The target is a DUF600 domain-containing protein from an unclassified Pseudoxanthomonas.

Target sequence: MYVRVIMKKIHAFEGVYRLLVQEACSRVPGDAGKIWARSEIFDGVSTTGLYYLSRRNEHRAVYDGIDKLDARFNALHGEFIASGAPPFTAAILSIERTRRFFRDNVSFSVSYSYEDVSDMAFERRTELWLKDIFGRDPDLQFD

Starting minibinder: MAGYDGLDGYPARIRPYRFKLERTLRFIEENPEADAEAVARFAKSGIRARSPALYRDLLLEILAAYDEAERRARR

Predicted structure:
């Protein structure tokens, strides 16, 4: 019984993860090797940011055309709720993509947070996260 | 070490994103019958909200932060 429940949850997440990675990769330049997507879902609001490291080592943000990526994170959040697990308030998708034999190798990881951070302003939370992943003083460029 | 000039530092870098947020705010105001899904489709952004009013409140918060950053950059 336990094993079947656990395996069903893992299987349901695999499909959503594949779609998340595909959507994030489709929204950044093909030569970007490091990609991050940050989702926050709480208090009736969902926000998604998409970021990548350019071939010139510039940190870039994508704010346009990412409504489907946000929808994919909401689908993942819904899988947590449907499974009876506590839903995350934030998720970080980290993607590494490398060219190999004229094709891309893609690996990813997802980390979750369950903290209520609603008493901190959205832009402040975003700034703190960007400093965490890009270094103490990021030079963020917008697309 | 390069200097920090993200959301706090330089209004020129946020101007296209700011414009997109302002257009979405205007859409909400001009289309009172639009539901939350219609707002999300119009915005094509990474933001969804349970209602257009909640979406508007978040936009106003972000734009206020950008206004403050712009004032500081002029000093």
């Amino acid at each position: 019984m336990y094993v079947r429940v656990i395996m069903k949850k893992i299987h349901a997440f695999e499909g959503v993860y594949r779609l998340l990675v595909q959507e994030a990769c489709s929204r950044v330049p093909g030569d970007a090797g490091k990609i991050w997507a940050r989702s926050e879902i709480f208090d009736g609001v969902s926000t998604t940011g998409l970021y990548y490291l350019s071939r010139r080592n510039e940190h870039r943000a994508v704010y346009d055309g990412i409504d489907k990526l946000d929808a994919r994170f909401n689908a993942l959040h819904g899988e947590f709720i449907a499974s009876g697990a506590p839903p995350f308030t934030a998720a970080i998708l980290s993607i590494e993509r490398t060219r190999r034999f004229f094709r891309d190798n893609v690996s990813f990881s997802v980390s979750y947070s369950y903290e209520d951070v609603s008493d901190m302003a959205f832009e402040r939370r975003t700034e703190l996260w960007l400093k965490d992943i890009f270094g103490r003083d990021p030079d963020l460029q917008f697309d | 070490m390069a200097g920090y000039d993200g959301l706090d530092g330089y209004p020129a870098r946020i101007r296209p994103y700011r414009f997109k947020l302002e257009r979405t705010l205007r859409f909400i105001e001009e289309n009172p019958e639009a539901d939350a899904e219609a707002v999300a489709r119009f915005a094509k952004s990474g933001i969804r909200a349970r209602s257009p009013a909640l979406y508007r409140d978040l936009l106003l918060e972000i734009l206020a932060a950008y206004d403050e950053a712009e004032r500081r950059a002029r000093r």

All structures and effects on binding described here are computed predictions, not measurements.

## Mutant 1: Ser45Thr

The Ser45Thr variant shows greatly reduced predicted binding relative to its parent, the starting design. Binder Ser45 lies in a loop and forms a backbone hydrogen bond with target Asp67. The mutant has no reliable docked arrangement, so the cause is uncertain, but threonine's branched side chain may crowd this close approach.

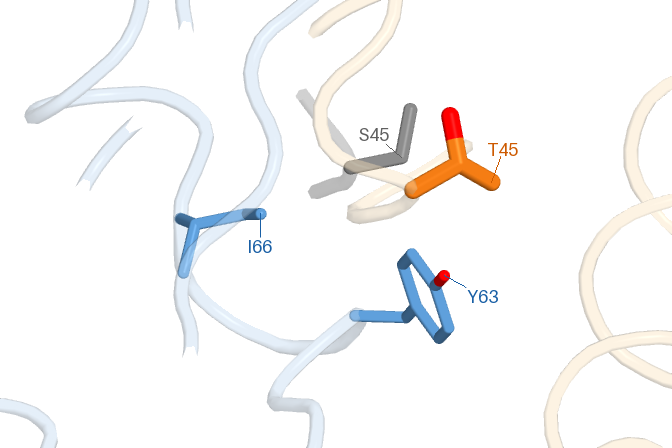
Ser45Thr laid onto the parent's pose near target Tyr63 and Ile66, with the old side chain gray, the new one orange and target residues blue. Only one of the repeated predictions is pictured each time, with dashes for its possible hydrogen bonds; the description keeps to bonds found in a majority of the models.

## Mutant 2: Tyr4Asn+Lys20Trp+Glu61Gly+Ile62Arg

Once Tyr4Asn+Lys20Trp+Glu61Gly+Ile62Arg is introduced, the predicted interaction weakens. Binder Trp20 still rests on target Asp64 but cannot form lysine's salt bridge. Gly61 loses a hydrogen bond to the target's Phe122 backbone, and Asn4 gives up a marginal contact. Arg62 trades packing on target Phe122 for a hydrogen bond to Thr47 and a salt bridge with Glu123. The binder shifts and sheds other packing, though no single mutation can be blamed.

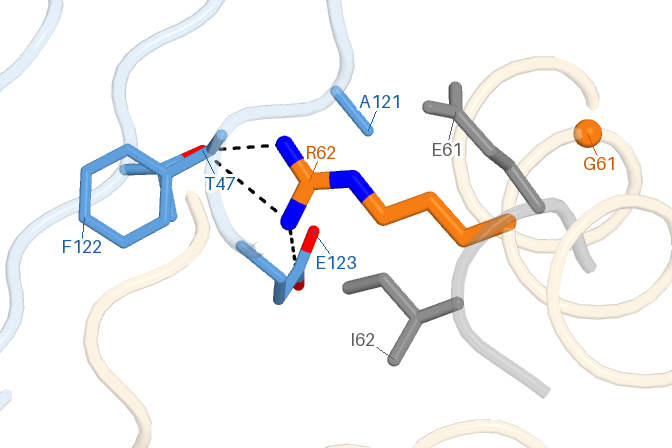
Ile62Arg and Glu61Gly with target Thr47, Ala121, Phe122 and Glu123.

## Mutant 3: Ile47Glu

Ile47Glu on the binder sends predicted binding sharply down. Ile47, in the binder's first strand, only grazes target Ser46, Thr47 and Asp70, yet the mutant cannot be placed with confidence. A carboxylate near Asp70 may be unfavorable in this parent, but such light contacts do not establish a cause.

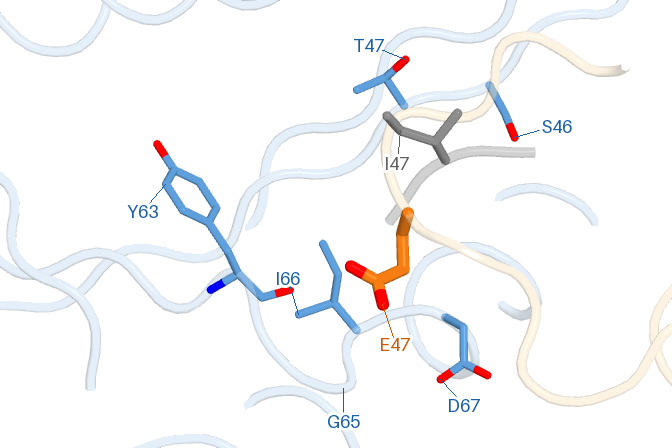
Ile47Glu with target Ser46, Thr47, Tyr63, Gly65, Ile66 and Asp67.

## Mutant 4: Leu58Phe

In this binder, Leu58Phe boosts predicted binding. From the binder's third helix, leucine packs against target Phe122. Phenylalanine keeps that contact and also reaches Val45 and Thr47 on a target strand. The broader ring probably fills the largely nonpolar space between the target's strand and helix more completely. This mutant becomes the parent.

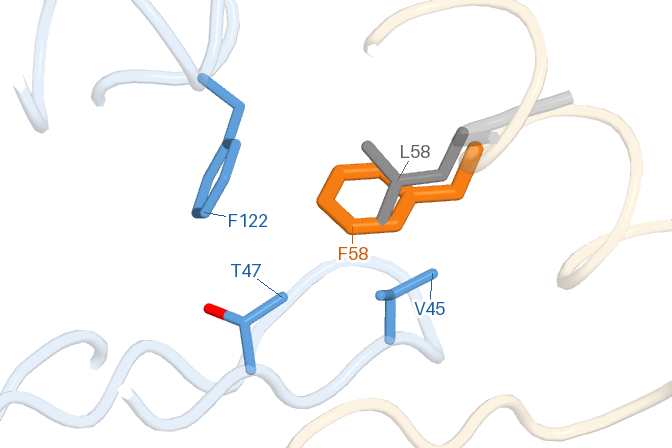
Leu58Phe with target Val45, Thr47 and Phe122.

## Mutant 5: Ala65Tyr

The Ala65Tyr variant shows improved modelled binding. Binder Ala65, further along the third helix, lies against target Glu123. Tyrosine retains that packing and adds a hydrogen bond to Glu127, a plausible benefit of carrying a hydroxyl toward an acidic helix. Elsewhere, binder Leu7 gains packing on target Leu130 and Pro138, while binder Glu61 loses its hydrogen bond. The new parent carries both Phe58 and Tyr65.

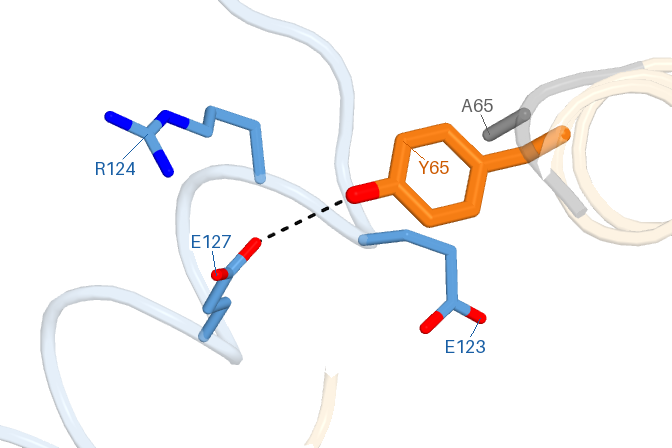
Ala65Tyr with target Glu123, Arg124 and Glu127.

## Mutant 6: Asp8Phe+Lys44Phe+Ser45Gly+Tyr65Glu

With Asp8Phe+Lys44Phe+Ser45Gly+Tyr65Glu in place, the interaction is expected to weaken. Binder loop positions 44 and 45 lose their backbone hydrogen bonds to target Gly65 and Asp67. Binder Phe8 newly packs on target Glu123, and Glu65 exchanges the bond to target Glu127 for bonds to the backbone of Phe122, Glu123 and Arg124. The loosened loop may outweigh these gains, although the mutations are not separated.

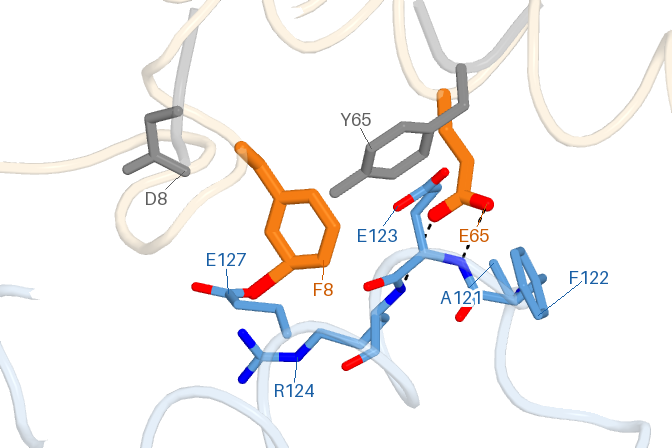
Tyr65Glu and Asp8Phe with target Ala121, Phe122, Glu123, Arg124 and Glu127.

## Mutant 7: Ala2Pro

Ala2Pro leaves computed binding about level with the parent. Neither residue makes lasting contact with the target from this loop at the binder's N terminus, so proline's rigidity probably has little to affect. The mutation is not kept.

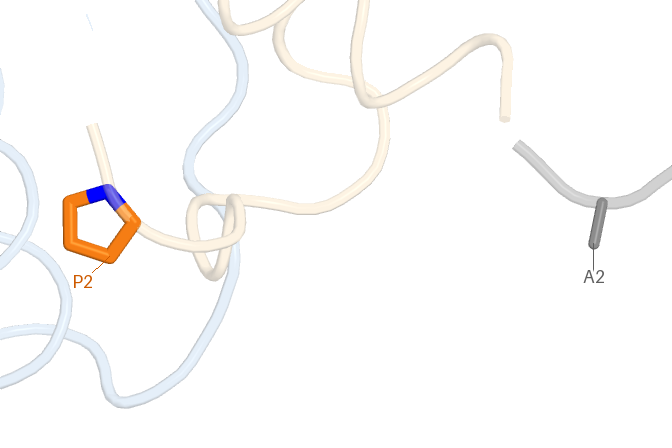
Ala2Pro, with the old binder laid onto the new pose and no target residue near enough to draw.

## Mutant 8: Ile14Leu

In this binder, Ile14Leu does not appreciably alter predicted binding. Both isomers pack against target Phe142 from the binder's first helix, suggesting that this contact accepts either branching pattern. Binder Leu7 leaves target Leu130 at no evident cost. The parent keeps Ile14.

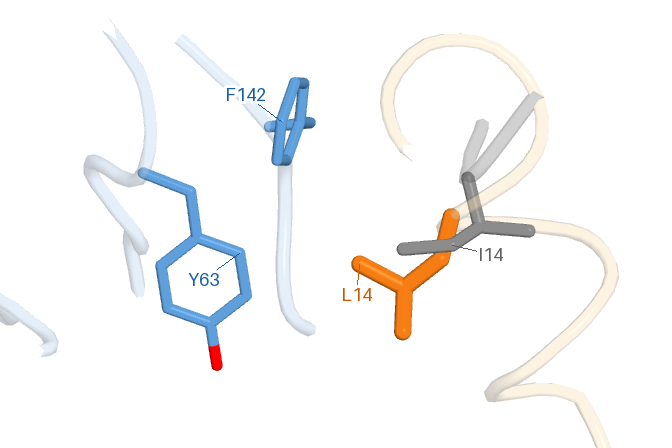
Ile14Leu with target Tyr63 and Phe142.

## Mutant 9: Asp8Asn

The Asp8Asn variant shows essentially unchanged predicted binding. This binder loop position has no persistent partner on the target, with or without its charge. Binder Glu61 regains its hydrogen bond to the target's Phe122 backbone, to no clear advantage, and the parent stands.

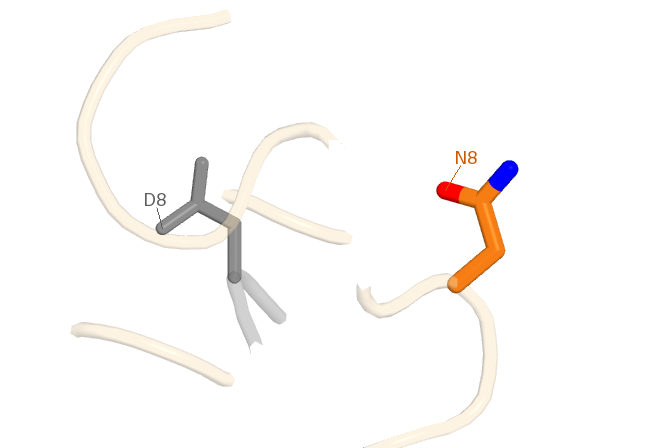
Asp8Asn, with the old binder laid onto the new pose and no target residue within drawing range.

## Mutant 10: Leu54Glu

Once Leu54Glu is introduced, the modelled interaction persists much as before. Leu54, in the binder's third helix, packs on target Gly44 and Val45, whereas glutamate merely brushes Asp43 and Gly44. This packing thus appears dispensable, perhaps because it lies at the rim of the nonpolar patch. Leu54 is retained.

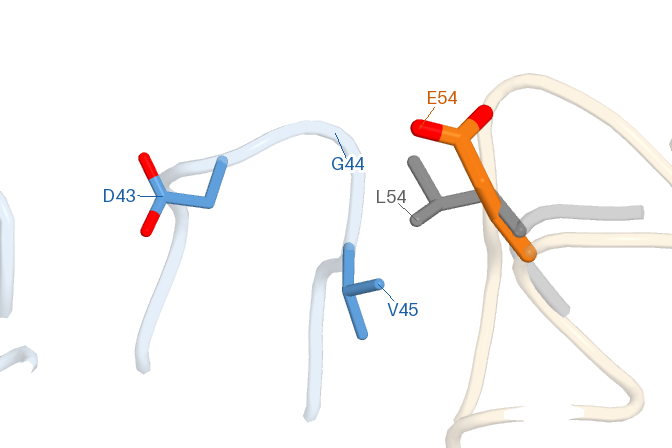
Leu54Glu with target Asp43, Gly44 and Val45.

## Mutant 11: Phe58Met

Phe58Met brings predicted binding down from that of the parent. Methionine still meets target Val45 and Phe122 but misses Thr47, as leucine did. Binder Arg13 also loses a hydrogen bond to the target's Leu140 backbone, and Arg48 its packing on target Ala71. Both aliphatic residues fare worse than phenylalanine, suggesting that the site rewards a broad ring over hydrophobicity alone.

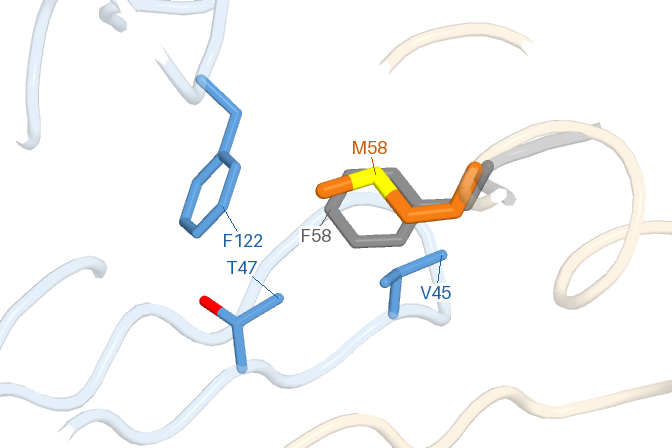
Phe58Met with target Val45, Thr47 and Phe122.

## Mutant 12: Glu33Asp+Lys44Phe+Ser45Gly+Ile62Asn

In this binder, Glu33Asp+Lys44Phe+Ser45Gly+Ile62Asn reduces expected binding. Binder position 33 stays out of contact. Phe44 and Gly45 again lose the backbone bonds to target Gly65 and Asp67, and the binder shifts. Asn62 hydrogen-bonds to the target's Phe122 and Glu123 backbone but gives up isoleucine's packing on Phe122. The resemblance to mutant 6 casts suspicion on the loop pair without isolating it.

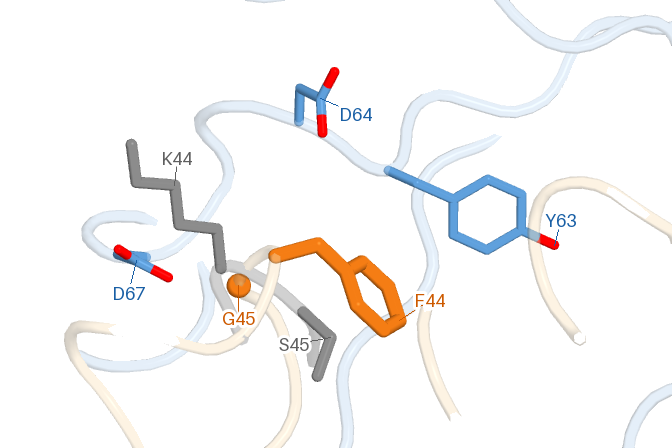
Lys44Phe and Ser45Gly near target Tyr63, Asp64 and Asp67, with the old binder laid onto the new pose.

## Mutant 13: Ala2Pro+Ile47Glu+Arg48His+Glu61Arg

The Ala2Pro+Ile47Glu+Arg48His+Glu61Arg variant shows improved predicted binding and becomes the parent. The pose shifts: binder Glu47 packs on and hydrogen-bonds to target Thr47, and Phe58 extends its packing to target Ser46. Binder His48 preserves the backbone pairing with Ser46 but surrenders arginine's contacts with target Asp67, Asp70 and Ala71, salt bridge included. Arg61 only skims target Phe42 and Glu123, and Pro2 remains uninvolved.

Ile47Glu was strongly unfavorable alone in the starting design, so its effect appears to depend on context. The altered neighbor or the repositioned binder may accommodate it, but no one mutation can take the credit.

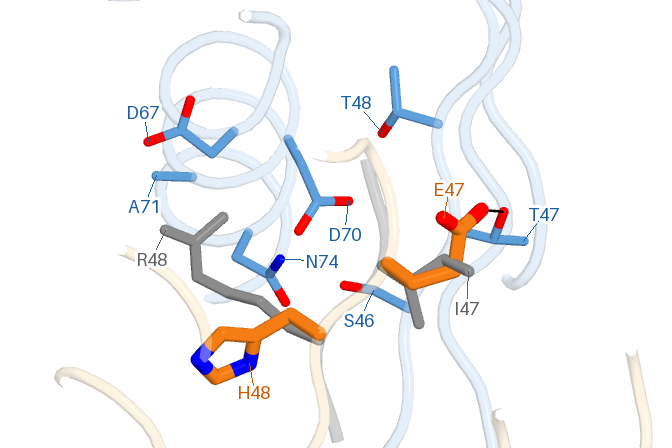
Arg48His and Ile47Glu with target Ser46, Thr47, Thr48, Asp67, Asp70, Ala71 and Asn74.

## Mutant 14: Gly6Phe+Lys44Phe+Tyr65Glu+Ala73Glu

Once Gly6Phe+Lys44Phe+Tyr65Glu+Ala73Glu is introduced, the predicted interaction weakens greatly, and no dependable pose emerges. In the parent, binder Gly6 and Ala73 have no stable contacts, Lys44 bonds through its backbone to target Gly65 and Ile66 while packing on Asp67, and Tyr65 rests on target Glu123. Disturbing the loop or placing glutamate beside an acidic helix could each contribute.

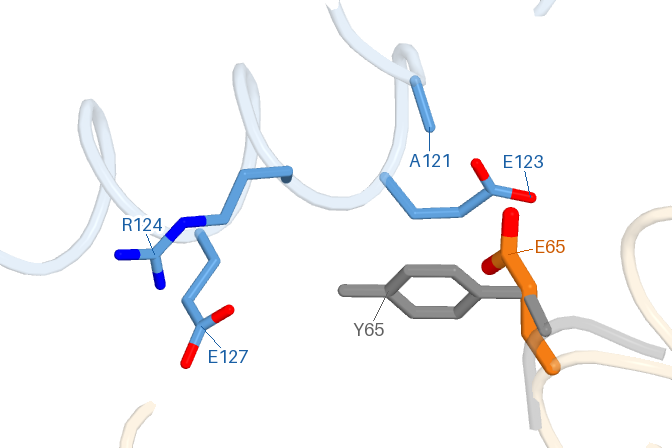
Tyr65Glu laid onto the parent's pose near target Ala121, Glu123, Arg124 and Glu127.

## Mutant 15: Arg50Met

Arg50Met drives computed binding far below that of the parent. Arg50, in a binder loop, packs on target Gly44 and forms a backbone hydrogen bond with it. Methionine could in principle do both, so these contacts do not explain why the mutant lacks a credible pose. Arginine's charge may matter near target Asp43, or it may support the binder's own loop.

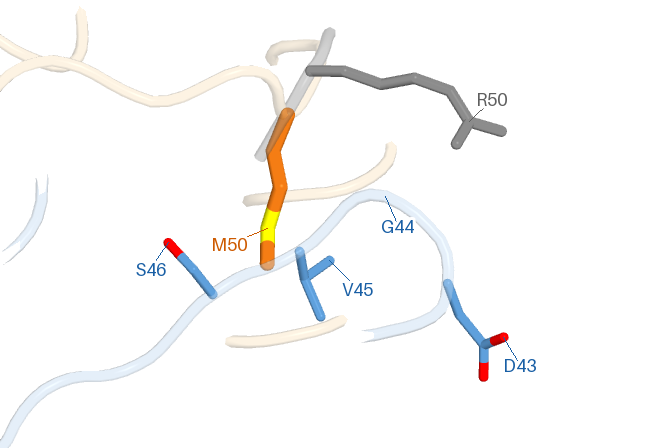
Arg50Met laid onto the parent's pose near target Asp43, Gly44, Val45 and Ser46.

## Mutant 16: Arg13Ile

In this binder, Arg13Ile makes little difference to predicted binding. Arg13 in the first helix formed a salt bridge with target Asp139 in the starting design but has no regular contact in this parent. Isoleucine packs on target Leu140 and the pose shifts, without clear benefit, so the mutation is not kept.

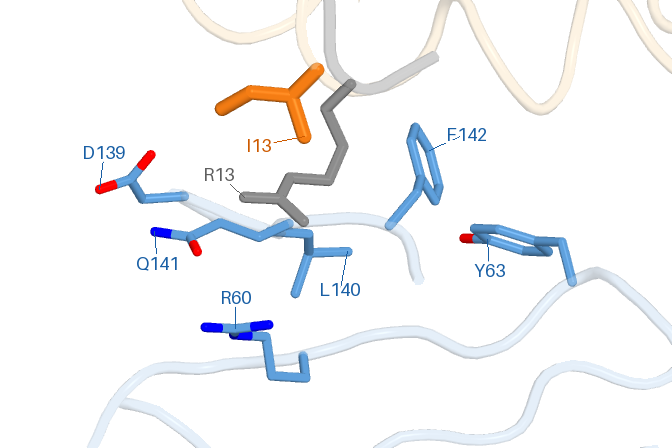
Arg13Ile with target Arg60, Tyr63, Asp139, Leu140, Gln141 and Phe142.

## The final design

The best design is mutant 13, which differs from the start by Ala2Pro+Ile47Glu+Arg48His+Leu58Phe+Glu61Arg+Ala65Tyr. It is predicted to bind far better, with a confidently modelled interface.

Final sequence: MPGYDGLDGYPARIRPYRFKLERTLRFIEENPEADAEAVARFAKSGEHARSPALYRDFLLRILAYYDEAERRARR

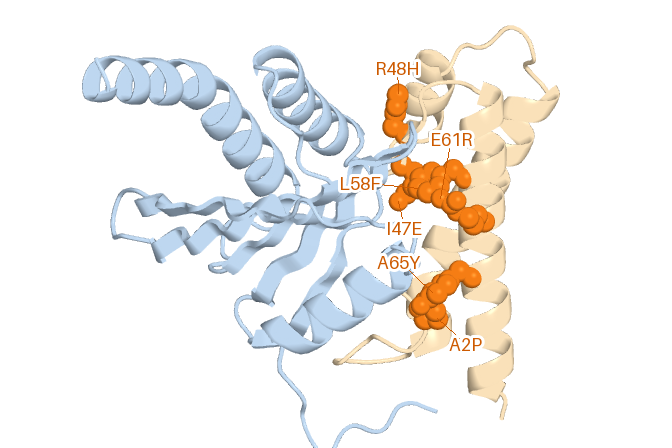
The final complex, with the target pale blue, the binder pale orange and side chains that differ from the start as orange spheres.

## What the target favors

The predictions favor an interface built on backbone pairing. Binder Lys44 and Ser45 bond to the target's Gly65–Asp67 segment, while binder Gly46, His48 and Arg50 pair with target Thr48, Ser46 and Gly44. Side chains matter even here: the models favor keeping serine at 45 and arginine at 50, and every combination containing Lys44Phe fares worse. Glutamate at binder position 47 is favored only in combination, and appears alongside His48 and Arg61.

On the binder's third helix, the clearest preferences are phenylalanine at 58, spanning target Val45, Thr47 and Phe122, and tyrosine at 65 against target Glu123. Nonpolar Ile62 on target Phe122 also seems worth keeping, as does the first helix's pairing of Tyr17 and Lys20 with target Tyr63 and Asp64, though none is tested alone. Binder positions 2, 8, 13, 14 and 54 tolerate the single substitutions tried.

The predictions argue against threonine at 45, methionine at 50, aliphatic residues at 58 and, less certainly, glutamate at 65 or new polar bonds bought at the expense of backbone pairing and nonpolar packing.